Researcher: The binder covers a mostly helical surface of a thiol-disulfide oxidoreductase from Rhodobacterales, rich in aromatic and aliphatic side chains, with a few charged ones.

Target: MKNNSKPSTTVLFNGDCEICSKEICIYQSYGASEGLPIDFKDINNTDLNSFGLTRDETARQLHVLKNSELFVGVKAFVTLWNEMPKYRFLAKIFSLPGVAKIAQFFYYHVISLYLYKRDIKRLKT

Starting 88-residue minibinder: PKEEKRERKRELRRIARRLAAAIRELQALGENSEAMIIAKLLVLAPLFFALYLLMKLDDDDDDDEDEEEEEEDERIMDFAIHSFFNLP

Predicted starting complex, target first:
């Protein structure tokens, strides 16, 4: 008998970002191979209004919905990594308050900014 | 002033290349132990910081450097991002 329940964890990622989609696809493949109840949704093919979110918000940082609670940025990655046995040690490290805060700074100001500049460069060609 | 900025960029690129090489060496060992993950993170953090500083110096420059140098910076950043998401 198939389980008719929705997955408890939904990952909102930007499929137009080549780097983002490449890395998220690795996680998606791992989750599928392990039968994990994780749903990956491309924000460009999803009705974000039903989540109460805008495209700009969801393109800027990873968003993860688990048990009706929304996690953003590094907290979203920690939530996702906790769902995947291979990555649980990583989730432990980035759950530490000092580490999480430093990681959020670098994620928001380094990785996110790089991806923005790269997307602008691609659009000019 | 422009020569000082150019020299700082060269220093940062040298640091970034050395840190990326260190990451490649750690990856070549093939271990996925908890200690190895921590070791990779300790090298990745300064790599990301060096790349961040390079990005800030590029933002302030009206004339871009050679496309080859800029492409190398992007390759190193892409490598760092991929290495981070594949730590285990």
């Amino acid at each position: 008998m198939k389980n008719n329940s929705k997955p408890s964890t939904t990952v909102l990622f930007n499929g137009d970002c080549e780097i983002c989609s490449k890395e998220i696809c690795i996680y998606q493949s791992y989750g599928a191979s392990e039968g994990l109840p994780i749903d990956f949704k491309d924000i460009n093919n999803t009705d974000l209004n039903s989540f109460g979110l805008t495209r700009d918000e969801t393109a800027r940082q990873l968003h993860v919905l688990k048990n009706s609670e929304l996690f953003v940025g590094v907290k979203a990655f920690v939530t996702l990594w906790n769902e995947m046995p291979k990555y649980r040690f990583l989730a432990k490290i980035f759950s530490l308050p000092g580490v999480a805060k430093i990681a959020q700074f670098f994620y928001y100001h380094v990785i996110s900014l790089y991806l923005y500049k790269r997307d602008i460069k691609r659009l000019k060609t | 002033p422009k020569e000082e900025k150019r020299e700082r960029k060269r220093e940062l690129r040298r640091i970034a290349r050395r840190l990326a090489a260190a990451i490649r060496e750690l990856q070549a060992l093939g271990e996925n132990s908890e200690a190895m993950i921590i070791a990779k993170l300790l090298v990745l953090a300064p790599l990301f910081f060096a790349l961040y500083l390079l990005m800030k110096l590029d933002d302030d420059d009206d004339d871009d450097e050679d496309e080859e140098e800029e492409e190398e910076d992007e390759r190193i950043m892409d490598f760092a991002i991929h290495s981070f998401f594949n730590l285990p």

Modeller: The structures and binding effects are all computed, and none has been tested experimentally.

Researcher: The first trial is F48L, in binder helix 2, where the phenylalanine grazes target V110 and I111.

Modeller: It is predicted to be neutral, so the start remains the working design. Leucine makes no lasting contact, but there was probably little to lose.

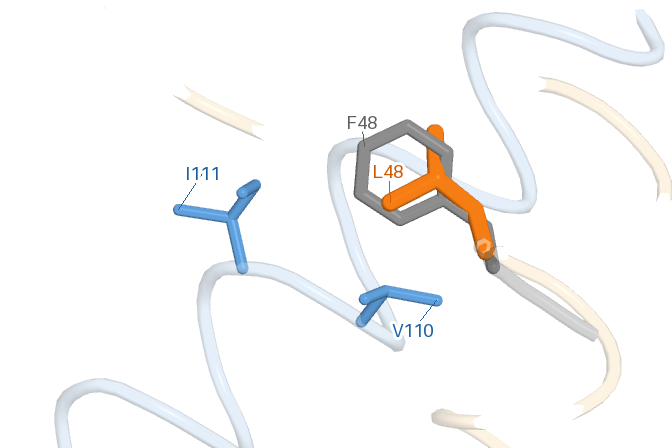
F48L beside target V110 and I111, with the old side chain gray, the new orange and target residues blue. These views use one predicted model apiece and draw its polar contacts as dashes; the text counts only contacts that most of the models share.

Researcher: What about P88A? The binder's terminal proline rests against target K86 and Y87.

Modeller: It ranks better and is kept. Alanine retains target Y87, while binder D78 and I81 gain target I19 and L115, respectively. A more flexible end may help neighbouring helix 3 settle.

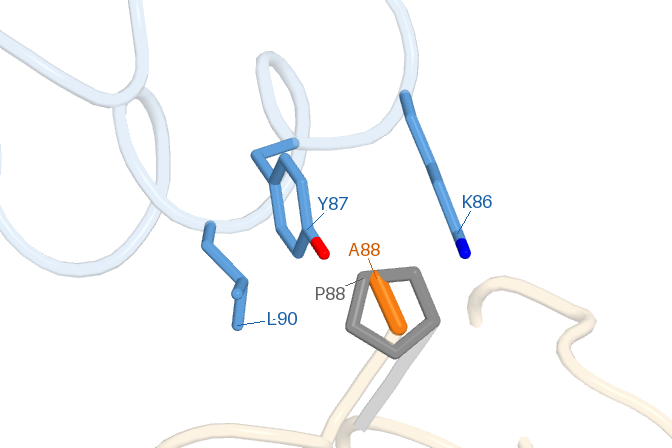
P88A with target K86, Y87 and L90.

Researcher: In E34P/L44K/F49H/A88P, binder E34 touches target F89, F49 touches F106, and A88 touches Y87. Binder L44 has no regular partner.

Modeller: Predicted binding is greatly reduced, and no reliable binding arrangement emerges. Proline may disrupt helix 2, and the polar replacements may spoil packing, but their effects cannot be separated.

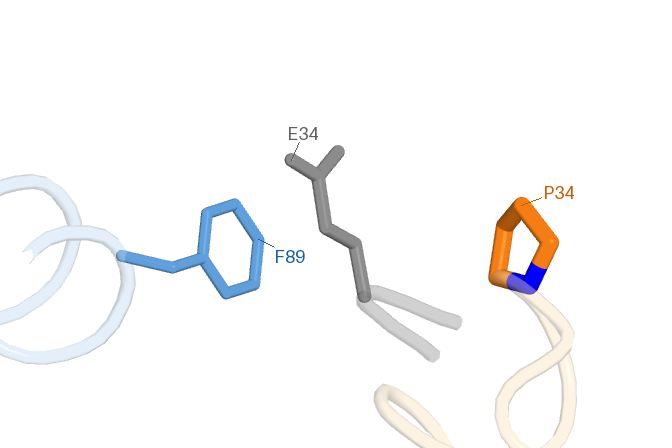
E34P overlaid on the earlier pose, near target F89.

Researcher: And M77Y/I81R/H82M/N86S, in helix 3? Binder M77 and I81 together cover target V110, I111, Y114 and L115, while binder H82 and N86 hydrogen-bond to target E23.

Modeller: This ranks far worse, leaving the binder's placement uncertain. Crowding a hydrophobic patch with extra bulk and a charge is a plausible cause.

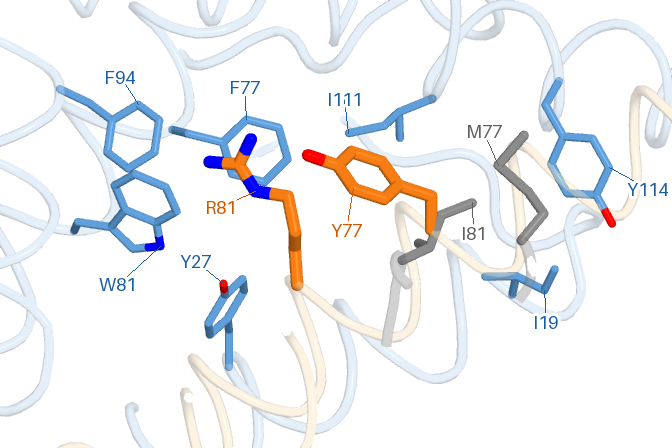
I81R and M77Y overlaid on the earlier pose, with target residues including I111 and Y114.

Researcher: M55L changes a helix 2 methionine lying against target V110, L113 and Y114.

Modeller: It is predicted to be deleterious. Of those partners, leucine keeps only Y114, suggesting that methionine's slender, flexible chain spans the patch better.

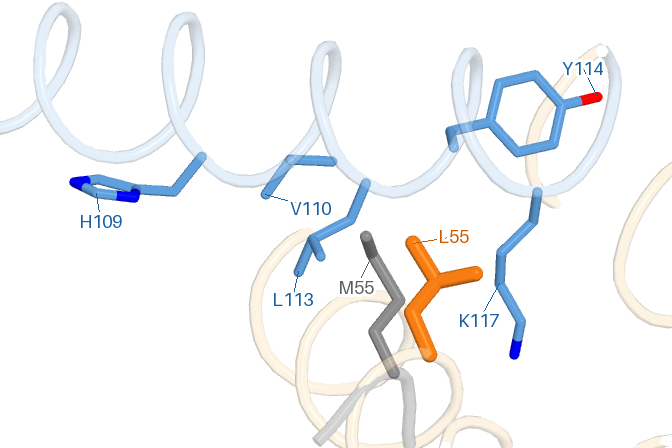
M55L with target V110, L113 and Y114.

Researcher: What happens with Y52D/L87R? Binder Y52, in helix 2, covers target F105, H109 and V110, and L87, in the binder's tail, meets target L90.

Modeller: The variant is expected to be a much weaker binder and cannot be placed reliably. Both substitutions bring charge to largely nonpolar surfaces, where shedding water is probably costly.

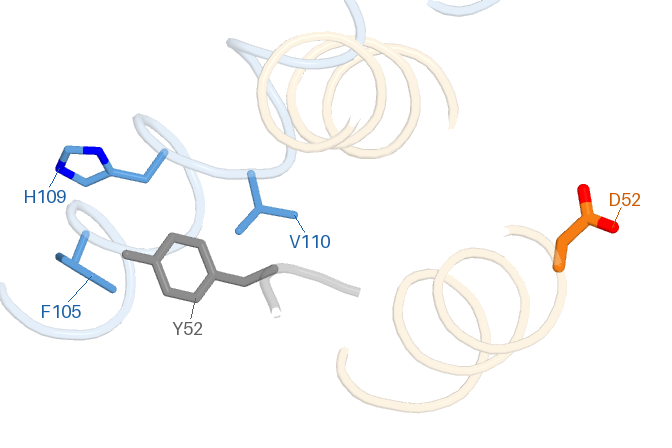
Y52D overlaid on the earlier pose, with target F105, H109 and V110.

Researcher: How does E74Y fare? This helix 3 glutamate sits against target Y114.

Modeller: It ranks worse. Tyrosine touches target Y114 and K121, but binder M55, D78 and F85 each lose an interaction. The ring may nudge the binder out of position.

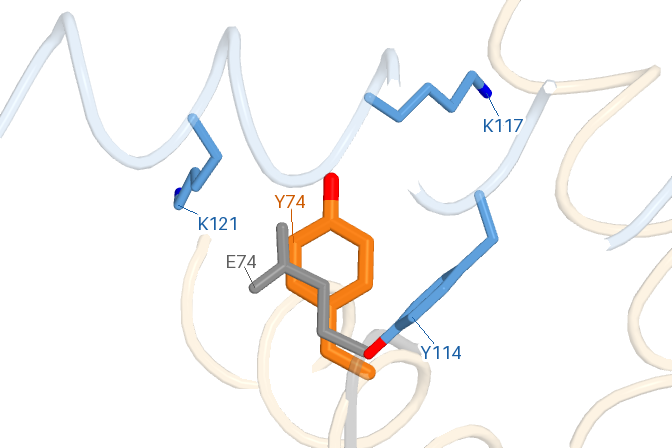
E74Y with target Y114, K117 and K121.

Researcher: D78L, a turn further along, replaces an aspartate that touches target I19, hydrogen-bonds to Y114 and forms a salt bridge with R118.

Modeller: Predicted binding is reduced. Leucine lies against target I19 and Y114 but can make neither polar interaction, and binder I81 loses target Y114 and L115. The carboxylate probably helps anchor helix 3.

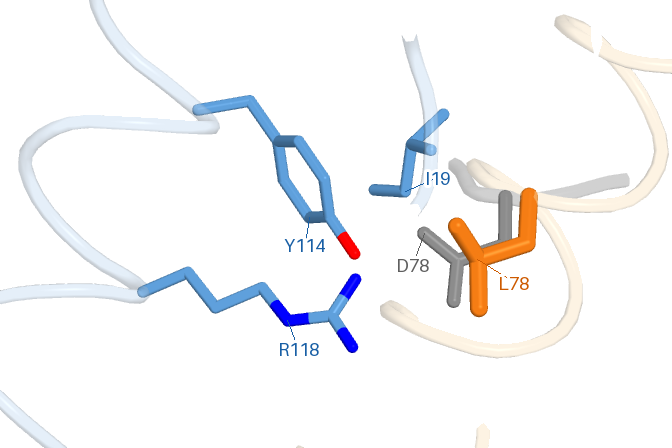
D78L with target I19, Y114 and R118.

Researcher: And F48Y/H82D? Binder F48 now contacts target F106 and I111, while binder H82 hydrogen-bonds to target E23.

Modeller: The pair is predicted to be beneficial and joins the working design. Binder Y48 adds target V110. Binder D82 forms a salt bridge with target K22, though it sits near the similarly charged E23, which loses its hydrogen bond to binder N86. Broader packing, the salt bridge or both could explain the gain.

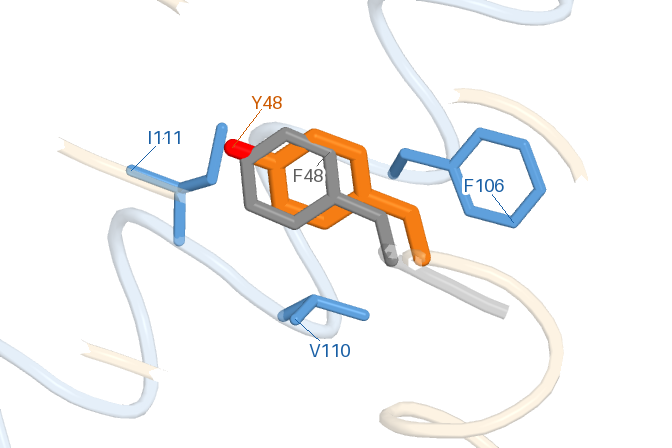
F48Y with target F106, V110 and I111.

Researcher: Consider I38F/A45Y/Y48L/D82R. Binder I38 touches target F89, A45 skims F106, Y48 covers F106, V110 and I111, and D82 pairs with K22.

Modeller: It ranks far worse, with no dependable model of the complex. Larger rings may crowd helix 2, leucine may cover less surface, and arginine may repel target K22. No single substitution can be blamed.

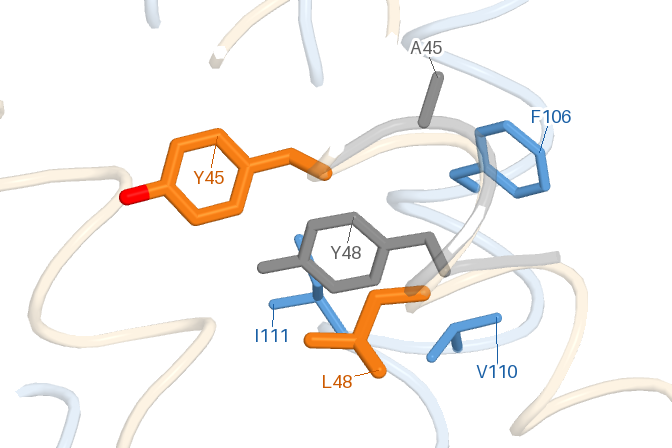
Y48L and A45Y overlaid on the earlier pose, with target F106, V110 and I111.

Researcher: D63E alters a binder loop residue with no persistent partner on the target.

Modeller: Predicted binding is unchanged, and the working design stays. Glutamate also finds no partner, as might be expected when the same charge is kept away from the interface.

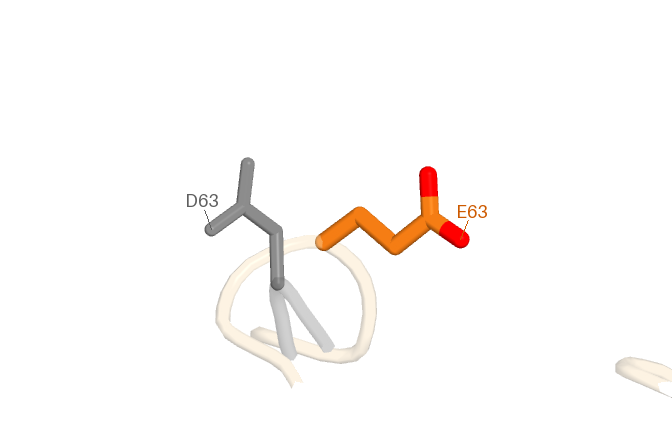
D63E, with no target residue close enough to show.

Researcher: What about Y52I/L87F? Binder Y52 still lies across target F105, H109 and V110, and binder L87 against target L90.

Modeller: This is predicted to be strongly deleterious, and the binder's position is unresolved. Both replacements are hydrophobic, so shape seems to matter at one or both sites.

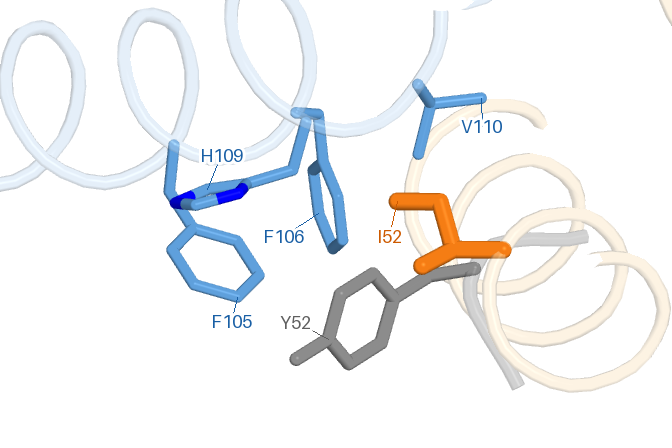
Y52I overlaid on the earlier pose, with target F105, F106, H109 and V110.

Researcher: D82H puts histidine back in place of the aspartate that pairs with target K22 beside E23.

Modeller: It ranks worse, although binder H82 and N86 regain their hydrogen bonds to target E23, and binder F85 its backbone bond to target Y27. In this sequence, the salt bridge may be worth more.

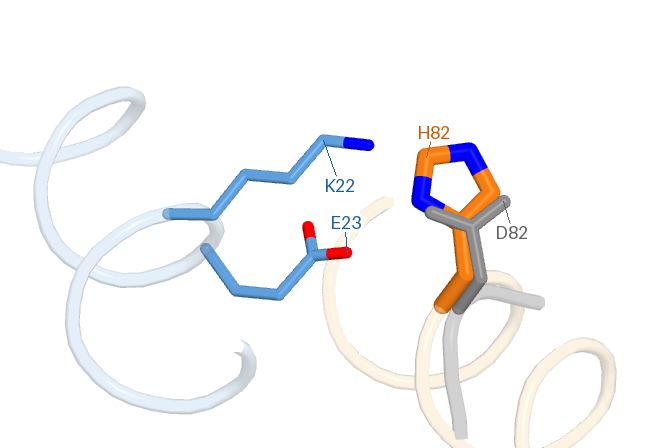
D82H with target K22 and E23.

Researcher: In E34D/Y48F/D59E/D82H, binder E34 touches target F89, and binder Y48 covers target F106, V110 and I111. The binder's loop residue D59 pairs with target K117, and its D82 with target K22.

Modeller: A weaker binder is expected. Binder D34 keeps target F89 and H82 bonds to target E23, but F48 misses target V110 and both salt bridges disappear. Any of those losses could contribute.

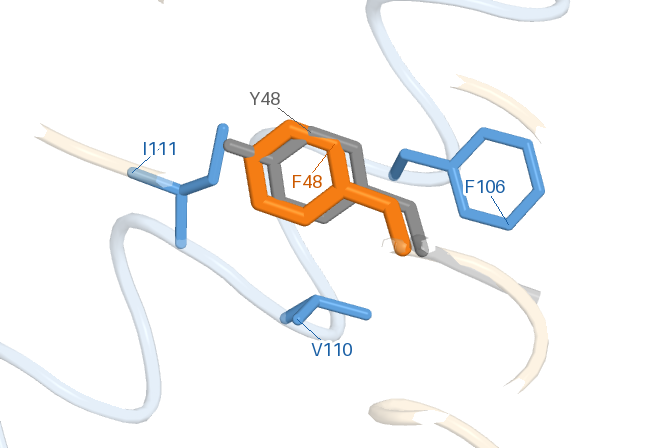
Y48F with target F106, V110 and I111.

Researcher: And I37Y/Y48F/M55Y/F84L? Binder I37 touches target F89, and Y48 has the same partners as before. Binder M55 spans target V110, L113 and Y114, while binder F84 meets target W81 and F94.

Modeller: Predicted binding is sharply reduced. Binder Y37 adds target L90 and I93, but F48 keeps only target I111, Y55 only target Y114, and L84 merely brushes target I111. Packing lost along both helices probably outweighs the local gain.

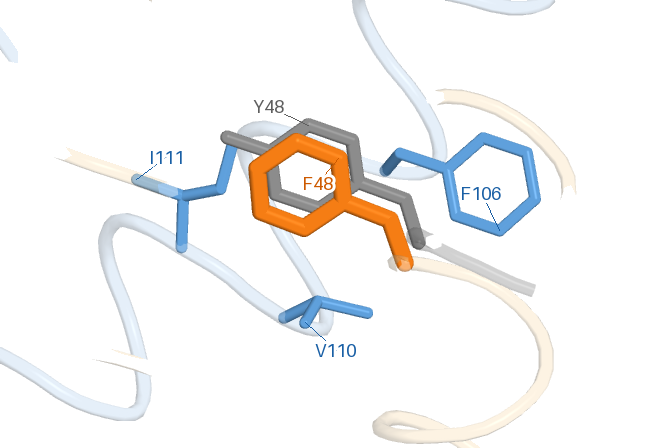
Y48F near target F106, V110 and I111.

Researcher: F85N/A88Q changes the binder's far end, where F85 rests on target E23, Y27 and F77, and A88 on target Y87 and L90.

Modeller: It is predicted to be neutral and is not kept. Neither new residue holds a contact, and the binder sits differently. The contacts do not explain the tie, and it does not show that F85 is dispensable in the earlier arrangement.

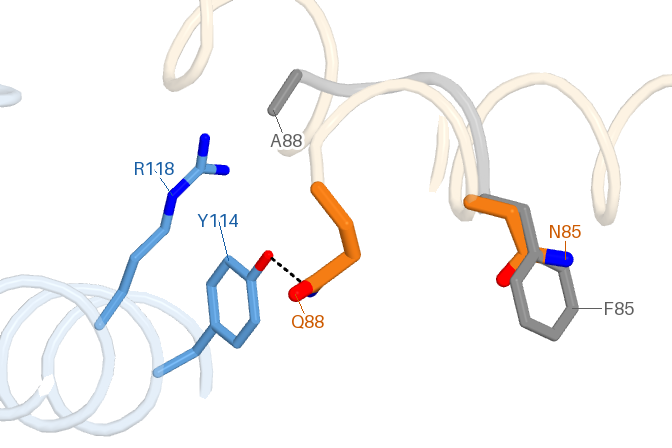
A88Q and F85N, with the old binder overlaid on the new pose and target Y114 and R118 shown.

Researcher: How about P1S/K2P/L41I/D82H? Binder P1 and K2 have no regular target contacts. Binder L41, in helix 2, touches target I93 and F94, and binder D82 pairs with target K22.

Modeller: Predicted binding is improved, and this becomes the working design. Binder I41 keeps both partners, F84 gains target F77, and the hydrogen bonds to target E23 and Y27 return. Since D82H alone ranks worse, the gain appears to need at least one of the other substitutions. Isoleucine may adjust how the helices sit, but no trial isolates it.

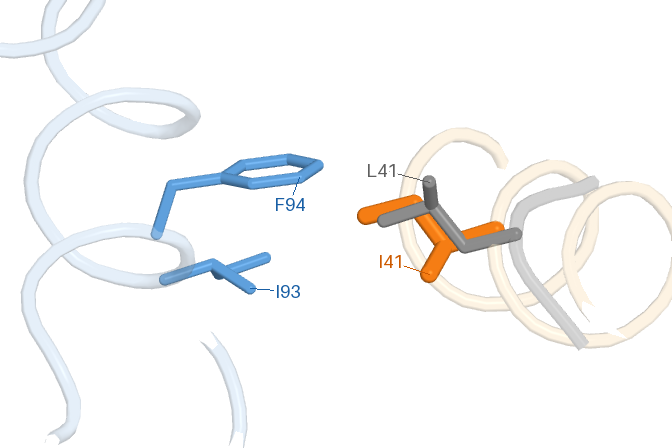
L41I with target I93 and F94.

Researcher: E69D shortens a helix 3 glutamate that has no lasting target contact.

Modeller: It ranks about the same and is left out. Aspartate does not engage the target either, so length probably matters little here.

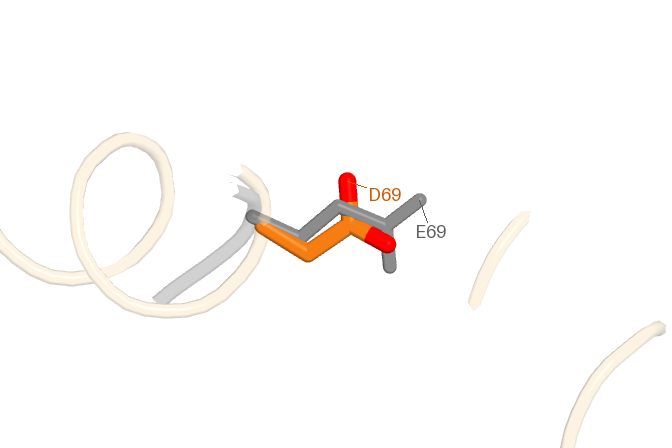
E69D, with no target residue near enough to draw.

Researcher: Which design is best overall?

Modeller: The one carrying P1S/K2P/L41I/F48Y/P88A, with position 82 back at histidine. It ranks far better than the start, and its interface is predicted with confidence.

Final sequence: SPEEKRERKRELRRIARRLAAAIRELQALGENSEAMIIAKILVLAPLYFALYLLMKLDDDDDDDEDEEEEEEDERIMDFAIHSFFNLA

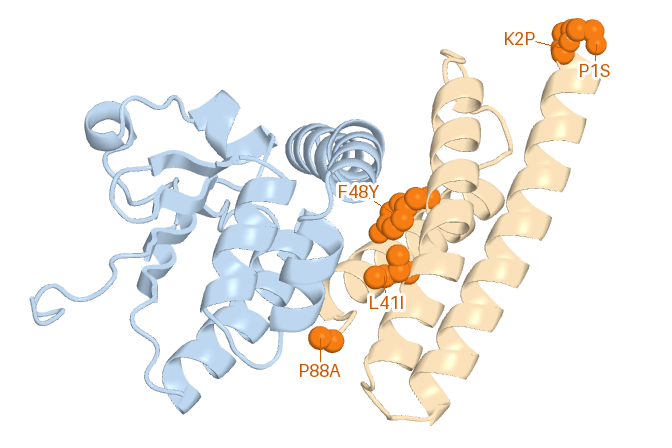
The final complex, with the target pale blue, the binder pale orange and side chains that differ from the start as orange spheres.

Researcher: What does this target want from a binder?

Modeller: The predictions favor two helices with closely fitted hydrophobic faces. On binder helix 2, isoleucines 37, 38 and 41 cover target F89, I93 and F94. Binder aromatics at 48, 49 and 52 cover the patch around target F106 and V110, and a flexible methionine at 55 reaches target L113 and Y114. On binder helix 3, M77 and I81 also meet target Y114, while the rings of F84 and F85 lie among target Y27, F77, W81 and F94. At the binder's end, alanine is preferred to proline.

They also favor polar anchors: aspartate at binder position 78 for target Y114 and R118, and glutamate over tyrosine at binder position 74. Position 82 can use histidine for target E23 or aspartate for target K22, and is best judged with the rest of the sequence.

The predictions argue against charging the hydrophobic face, crowding it with larger rings or shrinking its well-packed aromatics, though that evidence comes mostly from combined substitutions. Conservative changes outside the interface, as at binder positions 63 and 69, are expected to do little.